# Reading an antibody interface on an RNase A-like domain

The starting design is an antibody Fv that sits across a helical stretch of an RNase A-like domain-containing protein from Enterobacterales. All structures and outcomes here are computed, so each change in binding is a prediction rather than a measurement.

Target: MARHIGQTDEQMIARLGVPKAPARASTFYNIRHAELLISDALSVKGHQIESALKYMQPGSRLRLDHRFNISTGRYIDKGTTSFKKSFGLRVIIEAKKLGDKTYYIVTAYPVP

Starting design: VH: QVQLVQSGGGLVKPGGSLRLSCAASGFTFNNYIMSWIRQAPGKGLEWVSDINSIFGRIEYADFVKGRLTISRDNVKNSMYLHMNSLRVEDTAVYYCARERLGLDVWGQGTLVTVSA VL: EIVMTQSPGTLSLSPGETATLSCRASQMLEDDLVAWYQQRRGQAPRLLIYGASERATDTPDRFRGSGSGTDFILTISRLEPEDFAVYYCQYRNDYTLTFGQGTKLEIK

The predicted pose of the binder on its target:
């Protein structure tokens, strides 16, 4: 998550310039905004998460995508020169114990 | 119905202690940032502290200086402000609030009076 | 840290008029994470606007937020008697949450 919080233009461009670079670099504006967005998404998707975790093996992962009516951060696509505002959020959670409905947040980042 | 109900205020002498309570109902308490905001008589709003169980993050305003401690009990759906070494300038109405994309749910407020 | 400065301190108007309340940040805000609150006498504050311009649940459409960067505006059209209250802007930093000092909207 740290590489997705408060990153500068230069930091994001550097992430796209390495071998096997991702197709996109994105950042939340700051840590508090990230926490607010993630908390809201997990609350809204609470029933979805609970249902999925009931049968997930420990260590398996679930991708959660959520959209907001306010900006979640900034991103740049590989091979482009313009930064854009994102309005989506991706959260990856990992099942902790079978049937326990507990999980870890593996990572989260803005998406378009 | 989404609701925050507060208790635990009162009158204390300087140097004294109090515990403020904030009980939540009508929403999934465990996943929200919860905050304490205070308002001295005739004055504006001042942020005190917040807590986020998901990331284990707790923050305090600079004026707190270790005198106030926030905690939450997700089983009881409650948040607390433990107040120690109270000063006259701590006299205020204390509000608990839920933070979503703003402080969207507020408790009714609890008066704390610190007077010799 | 970022300071939010509200103006005017007091605004005296009549029902039916339009109020314009200003909130200025001490530095550029890229994220526009500004909120506005109403506080009627003897009551807890109530969220009106978040994200500079998005109305909260149950906020009447006569309340409009606007602005970006350093300058943020709350506009209240067709003032109703219940709108005469104190209004606060607020910004969330990385580690802190800061309120403006408030604007009192009072009946002329």
């Amino acid at each position: 998550m740290a590489r997705h919080i408060g990153q500068t233009d230069e930091q994001m461009i550097a992430r796209l310039g390495v071998p096997k670079a991702p197709a996109r670099a994105s950042t939340f504006y700051n840590i508090r905004h990230a926490e607010l967005l993630i908390s809201d998404a997990l609350s809204v998707k609470g029933h979805q998460i609970e249902s999925a975790l009931k049968y997930m093996q420990p260590g398996s992962r679930l991708r959660l995508d959520h959209r907001f009516n306010i900006s979640t951060g900034r991103y740049i696509d590989k091979g482009t020169t313009s930064f854009k505002k994102s309005f989506g959020l991706r959260v990856i959670i990992e099942a902790k114990k079978l049937g326990d409905k507990t999980y870890y947040i593996v990572t989260a980042y803005p998406v378009p | 119905q989404v609701q925050l109900v507060q208790s635990g205020g009162g009158l204390v002498k300087p140097g004294g202690s109090l515990r403020l309570s904030c009980a939540a109902s009508g929403f999934t308490f465990n996943n929200y940032i919860m905050s304490w905001i205070r308002q001295a008589p005739g004055k504006g709003l001042e942020w005190v502290s917040d807590i986020n169980s998901i990331f284990g993050r707790i923050e305090y305003a600079d004026f707190v200086k270790g005198r106030l401690t926030i905690s939450r009990d997700n089983v009881k759906n409650s948040m607390y402000l433990h107040m120690n070494s109270l000063r006259v300038e701590d006299t205020a109405v204390y509000y608990c609030a839920r933070e979503r994309l703003g402080l969207d749910v507020w408790g009714q407020g609890t008066l704390v009076t610190v007077s010799a | 840290e970022i300071v939010m400065t509200q103006s005017p301190g007091t605004l005296s108007l009549s029902p039916g008029e339009t109020a314009t309340l200003s909130c200025r940040a001490s530095q550029m805000l890229e994220d526009d994470l500004v909120a506005w609150y109403q506080q009627r006498r003897g009551q807890a504050p109530r969220l009106l606007i978040y994200g500079a311009s998005e109305r909260a649940t149950d906020t009447p459409d006569r309340f409009r937020g606007s602005g970006s960067g350093t300058d943020f505006i709350l506009t209240i059209s067709r003032l109703e008697p219940e709108d005469f209250a104190v209004y606060y802007c607020q910004y969330r930093n990385d580690y802190t949450l800061t309120f403006g000092q408030g604007t009192k909207l009072e009946i002329k």

Numbering runs sequentially along each chain. Binder residues are marked HC (heavy chain) or LC (light chain), and unmarked residues are the target's.

The heavy chain covers the helical surface from Ile31 to Ser43, where HC Asp50, HC Arg57 and HC Arg100 form salt bridges with Arg32, Glu35 and Asp40, respectively. The light chain meets Arg32, His33 and the loops carrying Tyr29, Asn30, Asn69 and Ile70. Each trial is compared with the current lead, initially this design.

## Trial 1

What happens on changing HC arginine 100 to proline, LC aspartate 31 to arginine and LC tyrosine 50 to asparagine?

Prediction: The effect is strongly negative, and the complex can no longer be modelled reliably. The original residues supply the Asp40 salt bridge, a hydrogen bond to Asn30 and packing against Ile70. Disturbing them together may be too much, but the blame cannot be divided.

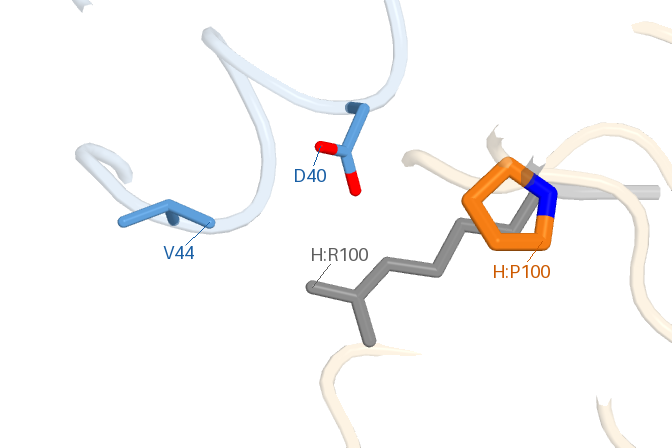
HC arginine 100 to proline near Asp40 and Val44, with the old side chain gray, the new one orange and target residues blue. In every panel, a dashed line is a polar contact in that particular model; the text follows the consensus of the predictions, so the two can differ.

## Trial 2

How does HC asparagine 31 to leucine, in CDR-H1, affect binding?

Prediction: Predicted affinity increases. Asparagine rests against Ser43 alone, whereas leucine also reaches Leu42 and hydrogen-bonds to Ser39 through its backbone. Neighbouring HC Tyr32 gains a hydrogen bond to Ser43. A nonpolar side chain probably suits the surface beside Leu42. This design becomes the current lead.

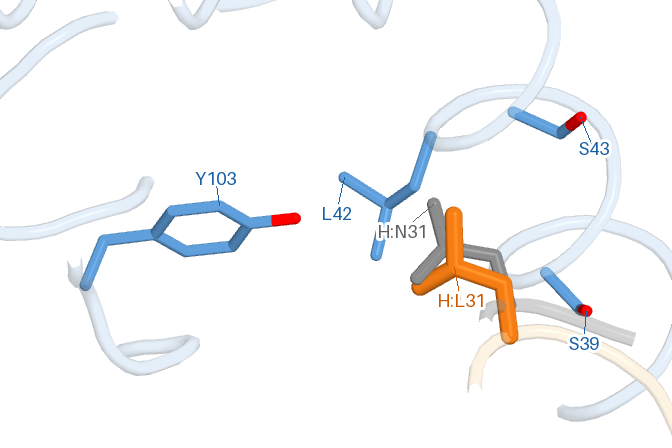
HC asparagine 31 to leucine, with target Ser39, Leu42 and Ser43.

## Trial 3

What follows from HC arginine 57 to tryptophan with LC asparagine 93 to tryptophan?

Prediction: The pair is predicted to be deleterious. HC Trp57 gives up arginine's salt bridge to Glu35 and its contact with Ile31. LC Asn93 only grazes Arg32, and its replacement finds no lasting contact. Losing Glu35's charged partner is a plausible cost.

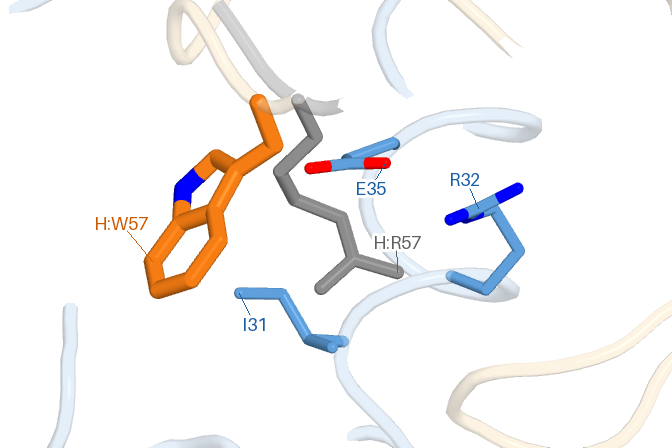
HC arginine 57 to tryptophan, with target Ile31, Arg32 and Glu35.

## Trial 4

What does HC tyrosine 32 to glycine do?

Prediction: The substitution is predicted to be tolerated, and the current lead stays. Tyrosine's packing and hydrogen bond with Ser43 disappear, as do the bond from HC Leu31 to Ser39 and the Asp40 salt bridge. LC Asp94 gains a backbone hydrogen bond to Arg32, but the contacts do not explain why the losses cost so little.

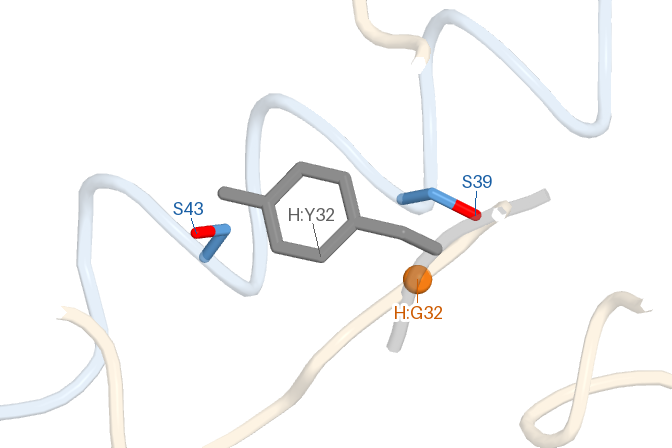
HC tyrosine 32 to glycine, with target Ser39 and Ser43.

## Trial 5

How does the design fare with HC leucine 101 to phenylalanine and LC aspartate 94 to serine?

Prediction: Together they are predicted to be advantageous. In CDR-H3, phenylalanine keeps leucine's contacts with Phe68 and Ile70 and extends to Leu36, Leu37 and Asp40. LC Ser94 loses aspartate's hydrogen bond to the Ile31 backbone and makes only light contact. The larger ring may fill a mostly hydrophobic patch better, though neither substitution is tested alone. Both enter the current lead.

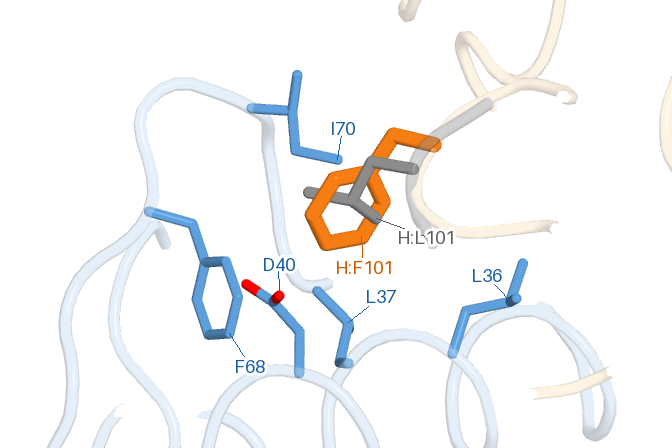
HC leucine 101 to phenylalanine, with target Leu36, Leu37, Asp40, Phe68 and Ile70.

## Trial 6

What is the effect of LC glutamate 54 to asparagine, in CDR-L2?

Prediction: It is predicted to be neutral and is not kept. Glutamate hydrogen-bonds to Asn69, while the shorter asparagine merely brushes Asn69 and Ile70. That bond apparently contributes little.

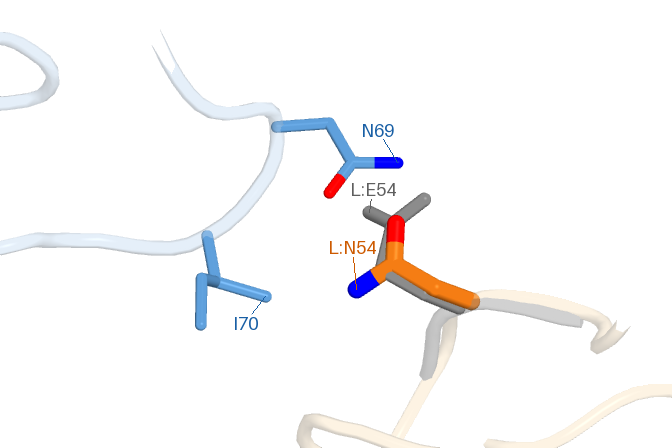
LC glutamate 54 to asparagine, with target Asn69 and Ile70.

## Trial 7

What happens with HC leucine 31 to aspartate?

Prediction: Predicted affinity decreases. Aspartate retains contact with Ser43 but loses Leu42 and the backbone bond to Ser39, and HC Tyr32 lets go of Asp40. A carboxylate is probably a poor match for a nonpolar spot near an acidic target residue.

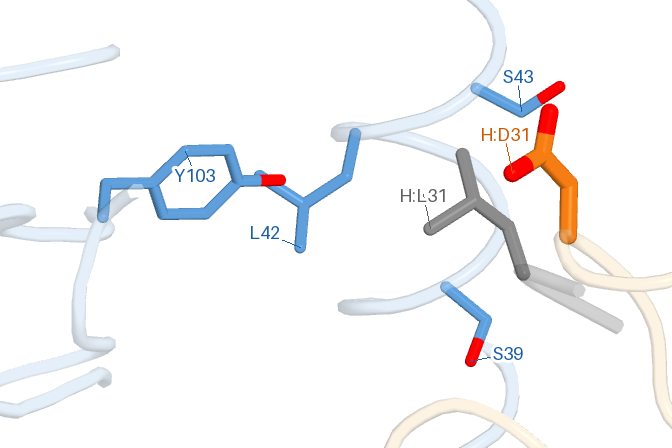
HC leucine 31 to aspartate, with target Ser39, Leu42 and Ser43.

## Trial 8

How does LC serine 94 to threonine, in CDR-L3, compare?

Prediction: Predicted affinity is essentially unchanged, so serine stays. Threonine settles against Asn30, which serine only skims, while LC Tyr50 and LC Glu54 lose hydrogen bonds to Asn69. Either small hydroxyl side chain seems to fit.

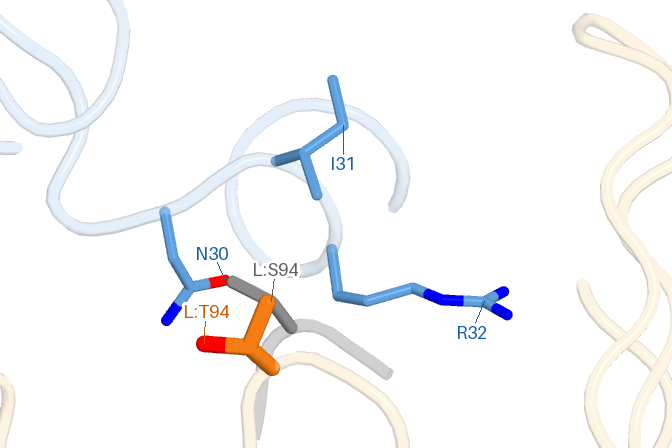
LC serine 94 to threonine, with target Asn30, Ile31 and Arg32.

## Trial 9

What comes of combining HC leucine 31 to aspartate, LC glutamate 30 to tyrosine and LC arginine 92 to tyrosine?

Prediction: The combination is predicted to be highly damaging. HC Asp31 again loses Leu42 and Ser39. LC Tyr30, like glutamate, makes only glancing contact near Tyr29. LC Tyr92 replaces a positive charge beside Arg32 with a backbone hydrogen bond to it. HC Asp31 is already unfavorable alone, but the contacts do not explain the larger drop.

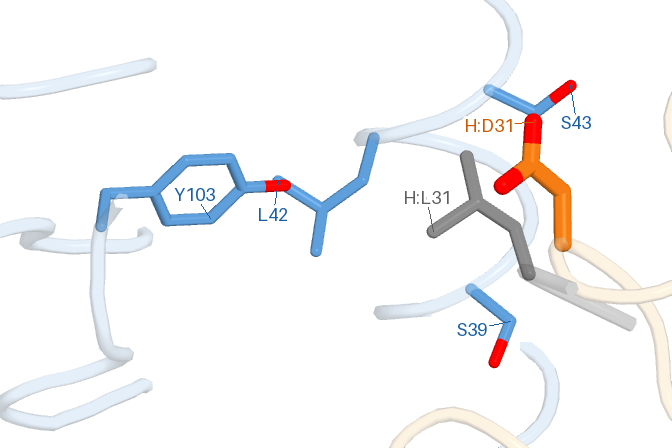
HC leucine 31 to aspartate, with target Ser39, Leu42 and Ser43.

## Trial 10

What does HC aspartate 50 to serine, in CDR-H2, do?

Prediction: The predicted effect is negative. Aspartate's salt bridge with Arg32 goes, and serine holds no persistent contact. HC Glu59 pairs with Arg32 instead, apparently without making up the loss, which suggests that the placement of the acid matters.

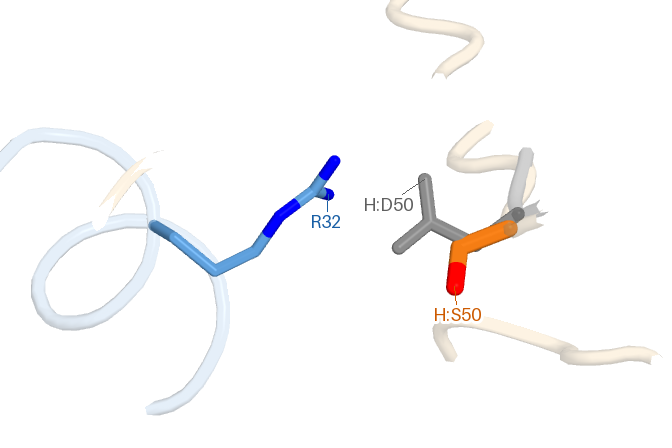
HC aspartate 50 to serine, with target Arg32.

## Trial 11

What results from HC leucine 31 to valine with HC tyrosine 32 to aspartate?

Prediction: This pair is predicted to be deleterious. Valine preserves leucine's contacts, but HC Asp32 loses tyrosine's hydrogen bonds to Asp40 and Ser43. Because glycine was tolerated there in an earlier lead, a negative charge near Asp40 may matter more than the missing ring. A cost from valine cannot be excluded.

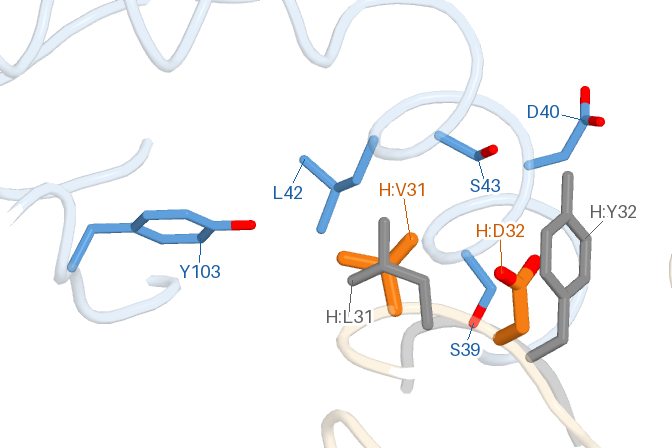
HC leucine 31 to valine and HC tyrosine 32 to aspartate, with target Ser39, Asp40, Leu42 and Ser43.

## Trial 12

What happens with HC isoleucine 33 to arginine, HC arginine 57 to proline and LC arginine 92 to tyrosine?

Prediction: The set is predicted to be beneficial. HC Arg33 gives up isoleucine's contact with Leu36 and takes over the Glu35 salt bridge from HC position 57, where proline scarcely reaches the target. HC Ser53 also gains hydrogen bonds to Glu35, and LC Tyr92 bonds to Arg32 through its backbone.

Although HC Arg33 lies close to Arg32, the set as a whole reduces the positive charge around that residue while keeping Glu35 paired. This may explain the gain, which cannot be credited to any single substitution. All three pass into the current lead.

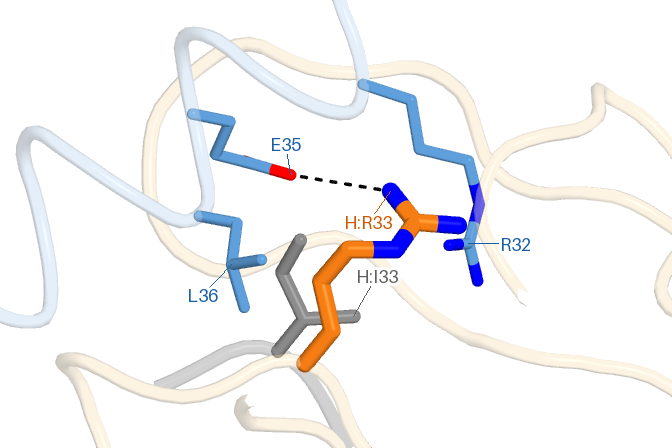
HC isoleucine 33 to arginine, with target Arg32, Glu35 and Leu36.

## Trial 13

How do HC leucine 31 to aspartate, HC proline 57 to threonine and LC glutamate 30 to tyrosine act together?

Prediction: Predicted affinity decreases sharply. HC Asp31 hydrogen-bonds to Ser39 and Ser43 but loses Leu42. LC Tyr30 forfeits the salt bridge that glutamate now makes with Arg74, and HC Thr57 remains as marginal as proline. The lost packing and charge pair probably outweigh the added hydrogen bond.

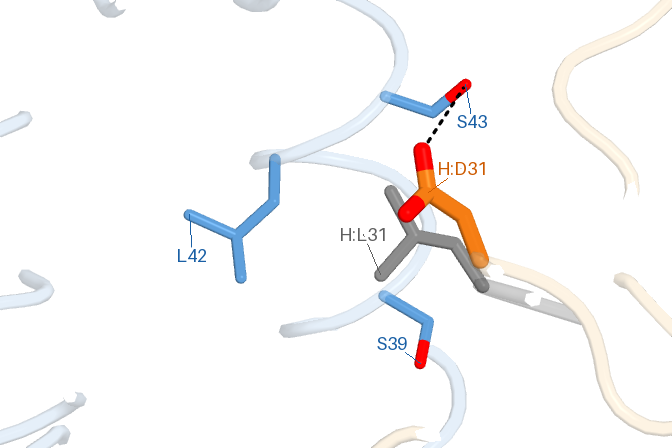
HC leucine 31 to aspartate, with target Ser39, Leu42 and Ser43.

## Trial 14

What follows from HC tyrosine 32 to histidine, LC glutamate 54 to asparagine and LC asparagine 93 to glutamate?

Prediction: The predicted effect is negative. Histidine loses tyrosine's hydrogen bonds to Asp40 and Ser43, and LC Glu93 loses those that asparagine now makes with Asn30. LC Asn54, neutral in an earlier lead, bonds to the Asn69 backbone. The other two substitutions are therefore the likelier causes.

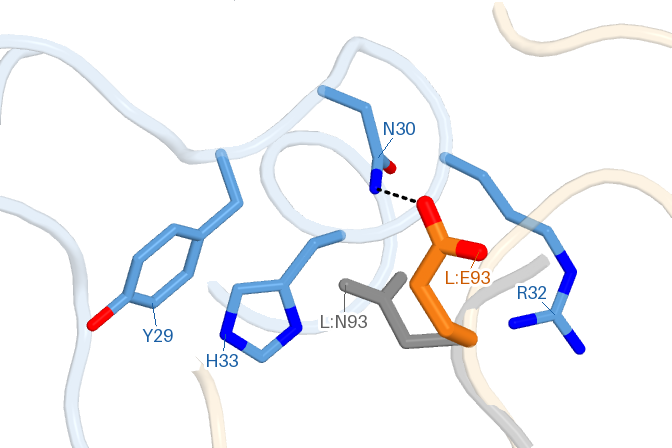
LC asparagine 93 to glutamate, with target Tyr29, Asn30, Arg32 and His33.

## Trial 15

What is the outcome of HC arginine 33 to isoleucine, HC glutamate 99 to glycine and LC serine 94 to asparagine?

Prediction: These are predicted to be severely damaging. Isoleucine regains Leu36 but cannot pair with Glu35, and HC Pro57 offers no replacement charge. Glycine removes the salt bridge from HC Glu99 to Arg32, while LC Asn94 loses serine's backbone bond to that residue. Stripping partners from both charged target residues probably drives the fall.

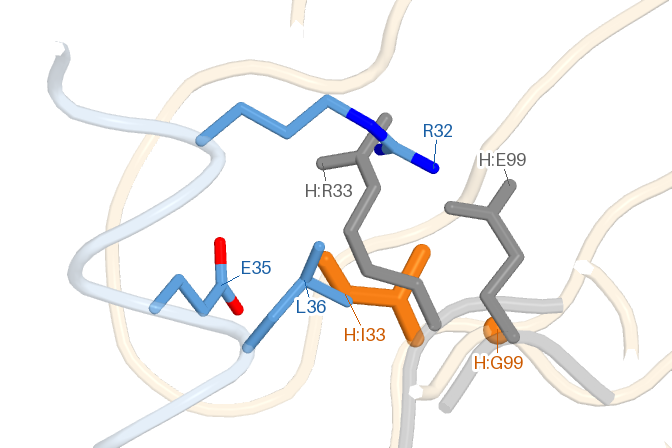
HC arginine 33 to isoleucine and HC glutamate 99 to glycine, with target Arg32, Glu35 and Leu36.

## Trial 16

What does LC asparagine 93 to glutamate do alone?

Prediction: Predicted affinity decreases. Glutamate gains a salt bridge with Arg32 and hydrogen bonds to His33, but drops asparagine's bonds to Asn30. The contacts do not fully explain the result. Arg32 already has HC Asp50 and HC Glu99 as partners, so another acid may add little.

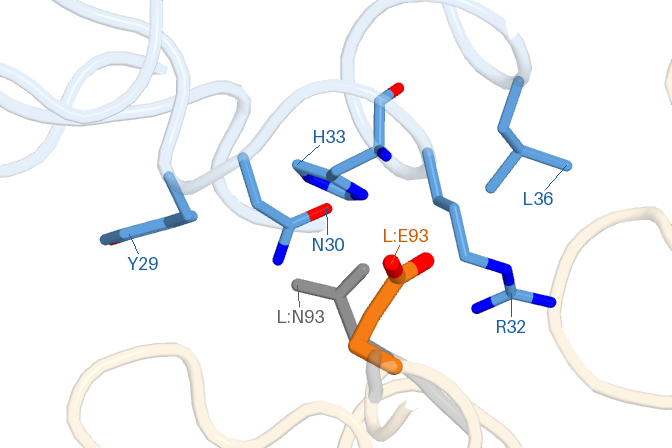
LC asparagine 93 to glutamate, with target Asn30, Arg32 and His33.

## Trial 17

What happens when HC leucine 31 to aspartate joins LC asparagine 93 to glutamate?

Prediction: The predicted effect is strongly negative. HC Asp31 again trades Leu42 for a hydrogen bond to Ser43. LC Glu93 keeps contact with Asn30 and His33 but loses the backbone bond to Asn30. Each substitution is unfavorable alone, and their costs appear to accumulate.

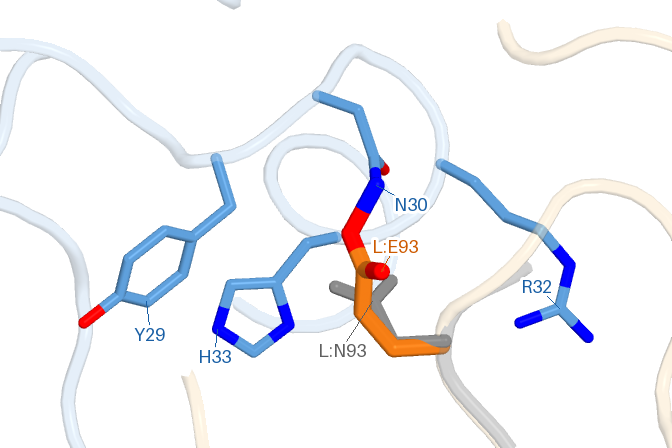
LC asparagine 93 to glutamate, with target Asn30, Arg32 and His33.

## Trial 18

How does the design respond to HC arginine 100 to tyrosine with LC tyrosine 50 to asparagine?

Prediction: The pair is predicted to be highly deleterious. HC Tyr100 offers Asp40 a hydrogen bond in place of a salt bridge, and HC Tyr32 loses hold of Asp40. LC Asn50, in the framework, abandons tyrosine's contacts with Asn69 and Ile70. Both positions also change in trial 1, suggesting that at least one is important.

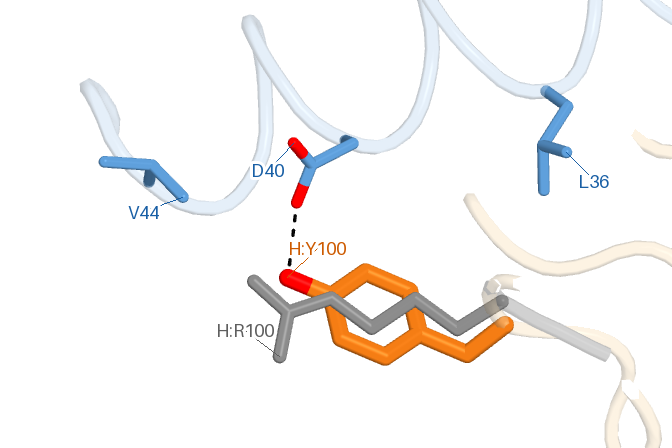
HC arginine 100 to tyrosine, with target Leu36, Asp40 and Val44.

## What this target wants from a binder

The best design is the lead from trial 12, with a confidently modelled interface and much higher predicted affinity than the start. It carries HC Leu31, HC Arg33, HC Pro57, HC Phe101, LC Tyr92 and LC Ser94.

Final design: VH: QVQLVQSGGGLVKPGGSLRLSCAASGFTFNLYRMSWIRQAPGKGLEWVSDINSIFGPIEYADFVKGRLTISRDNVKNSMYLHMNSLRVEDTAVYYCARERFGLDVWGQGTLVTVSA VL: EIVMTQSPGTLSLSPGETATLSCRASQMLEDDLVAWYQQRRGQAPRLLIYGASERATDTPDRFRGSGSGTDFILTISRLEPEDFAVYYCQYYNSYTLTFGQGTKLEIK

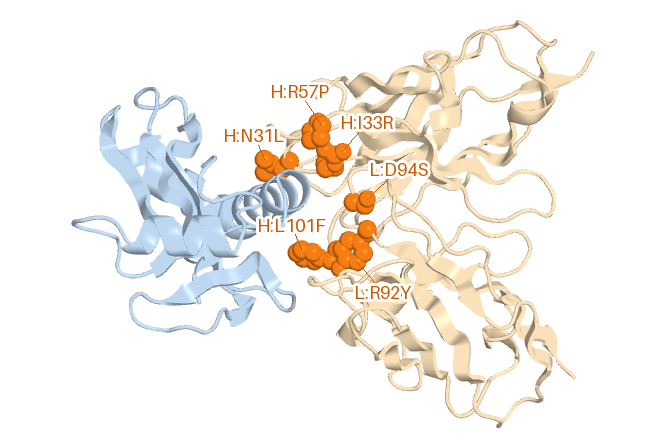
The whole final complex, with the target pale blue, the binder pale orange and side chains that differ from the start as orange spheres.

The predictions favor nonpolar side chains at two sites: leucine at HC 31 against Leu42, and phenylalanine at HC 101 among Leu36, Phe68 and Ile70. They also favor matched charges along the helix, with acids at HC 50 and HC 99 for Arg32, arginine at HC 33 for Glu35, and arginine at HC 100 for Asp40. In the light chain, they support asparagine at LC 93 for Asn30, tyrosine at LC 50 for Ile70, and uncharged tyrosine at LC 92 beside Arg32. Only HC 31, HC 50 and LC 93 among these rest on single substitutions.

LC 54 and LC 94 appear to allow modest changes. The predictions argue against acids at HC 31, LC 93 and probably HC 32, and against leaving Glu35 without a positive partner. An extra hydrogen bond or salt bridge is not, by itself, a reason to expect tighter binding.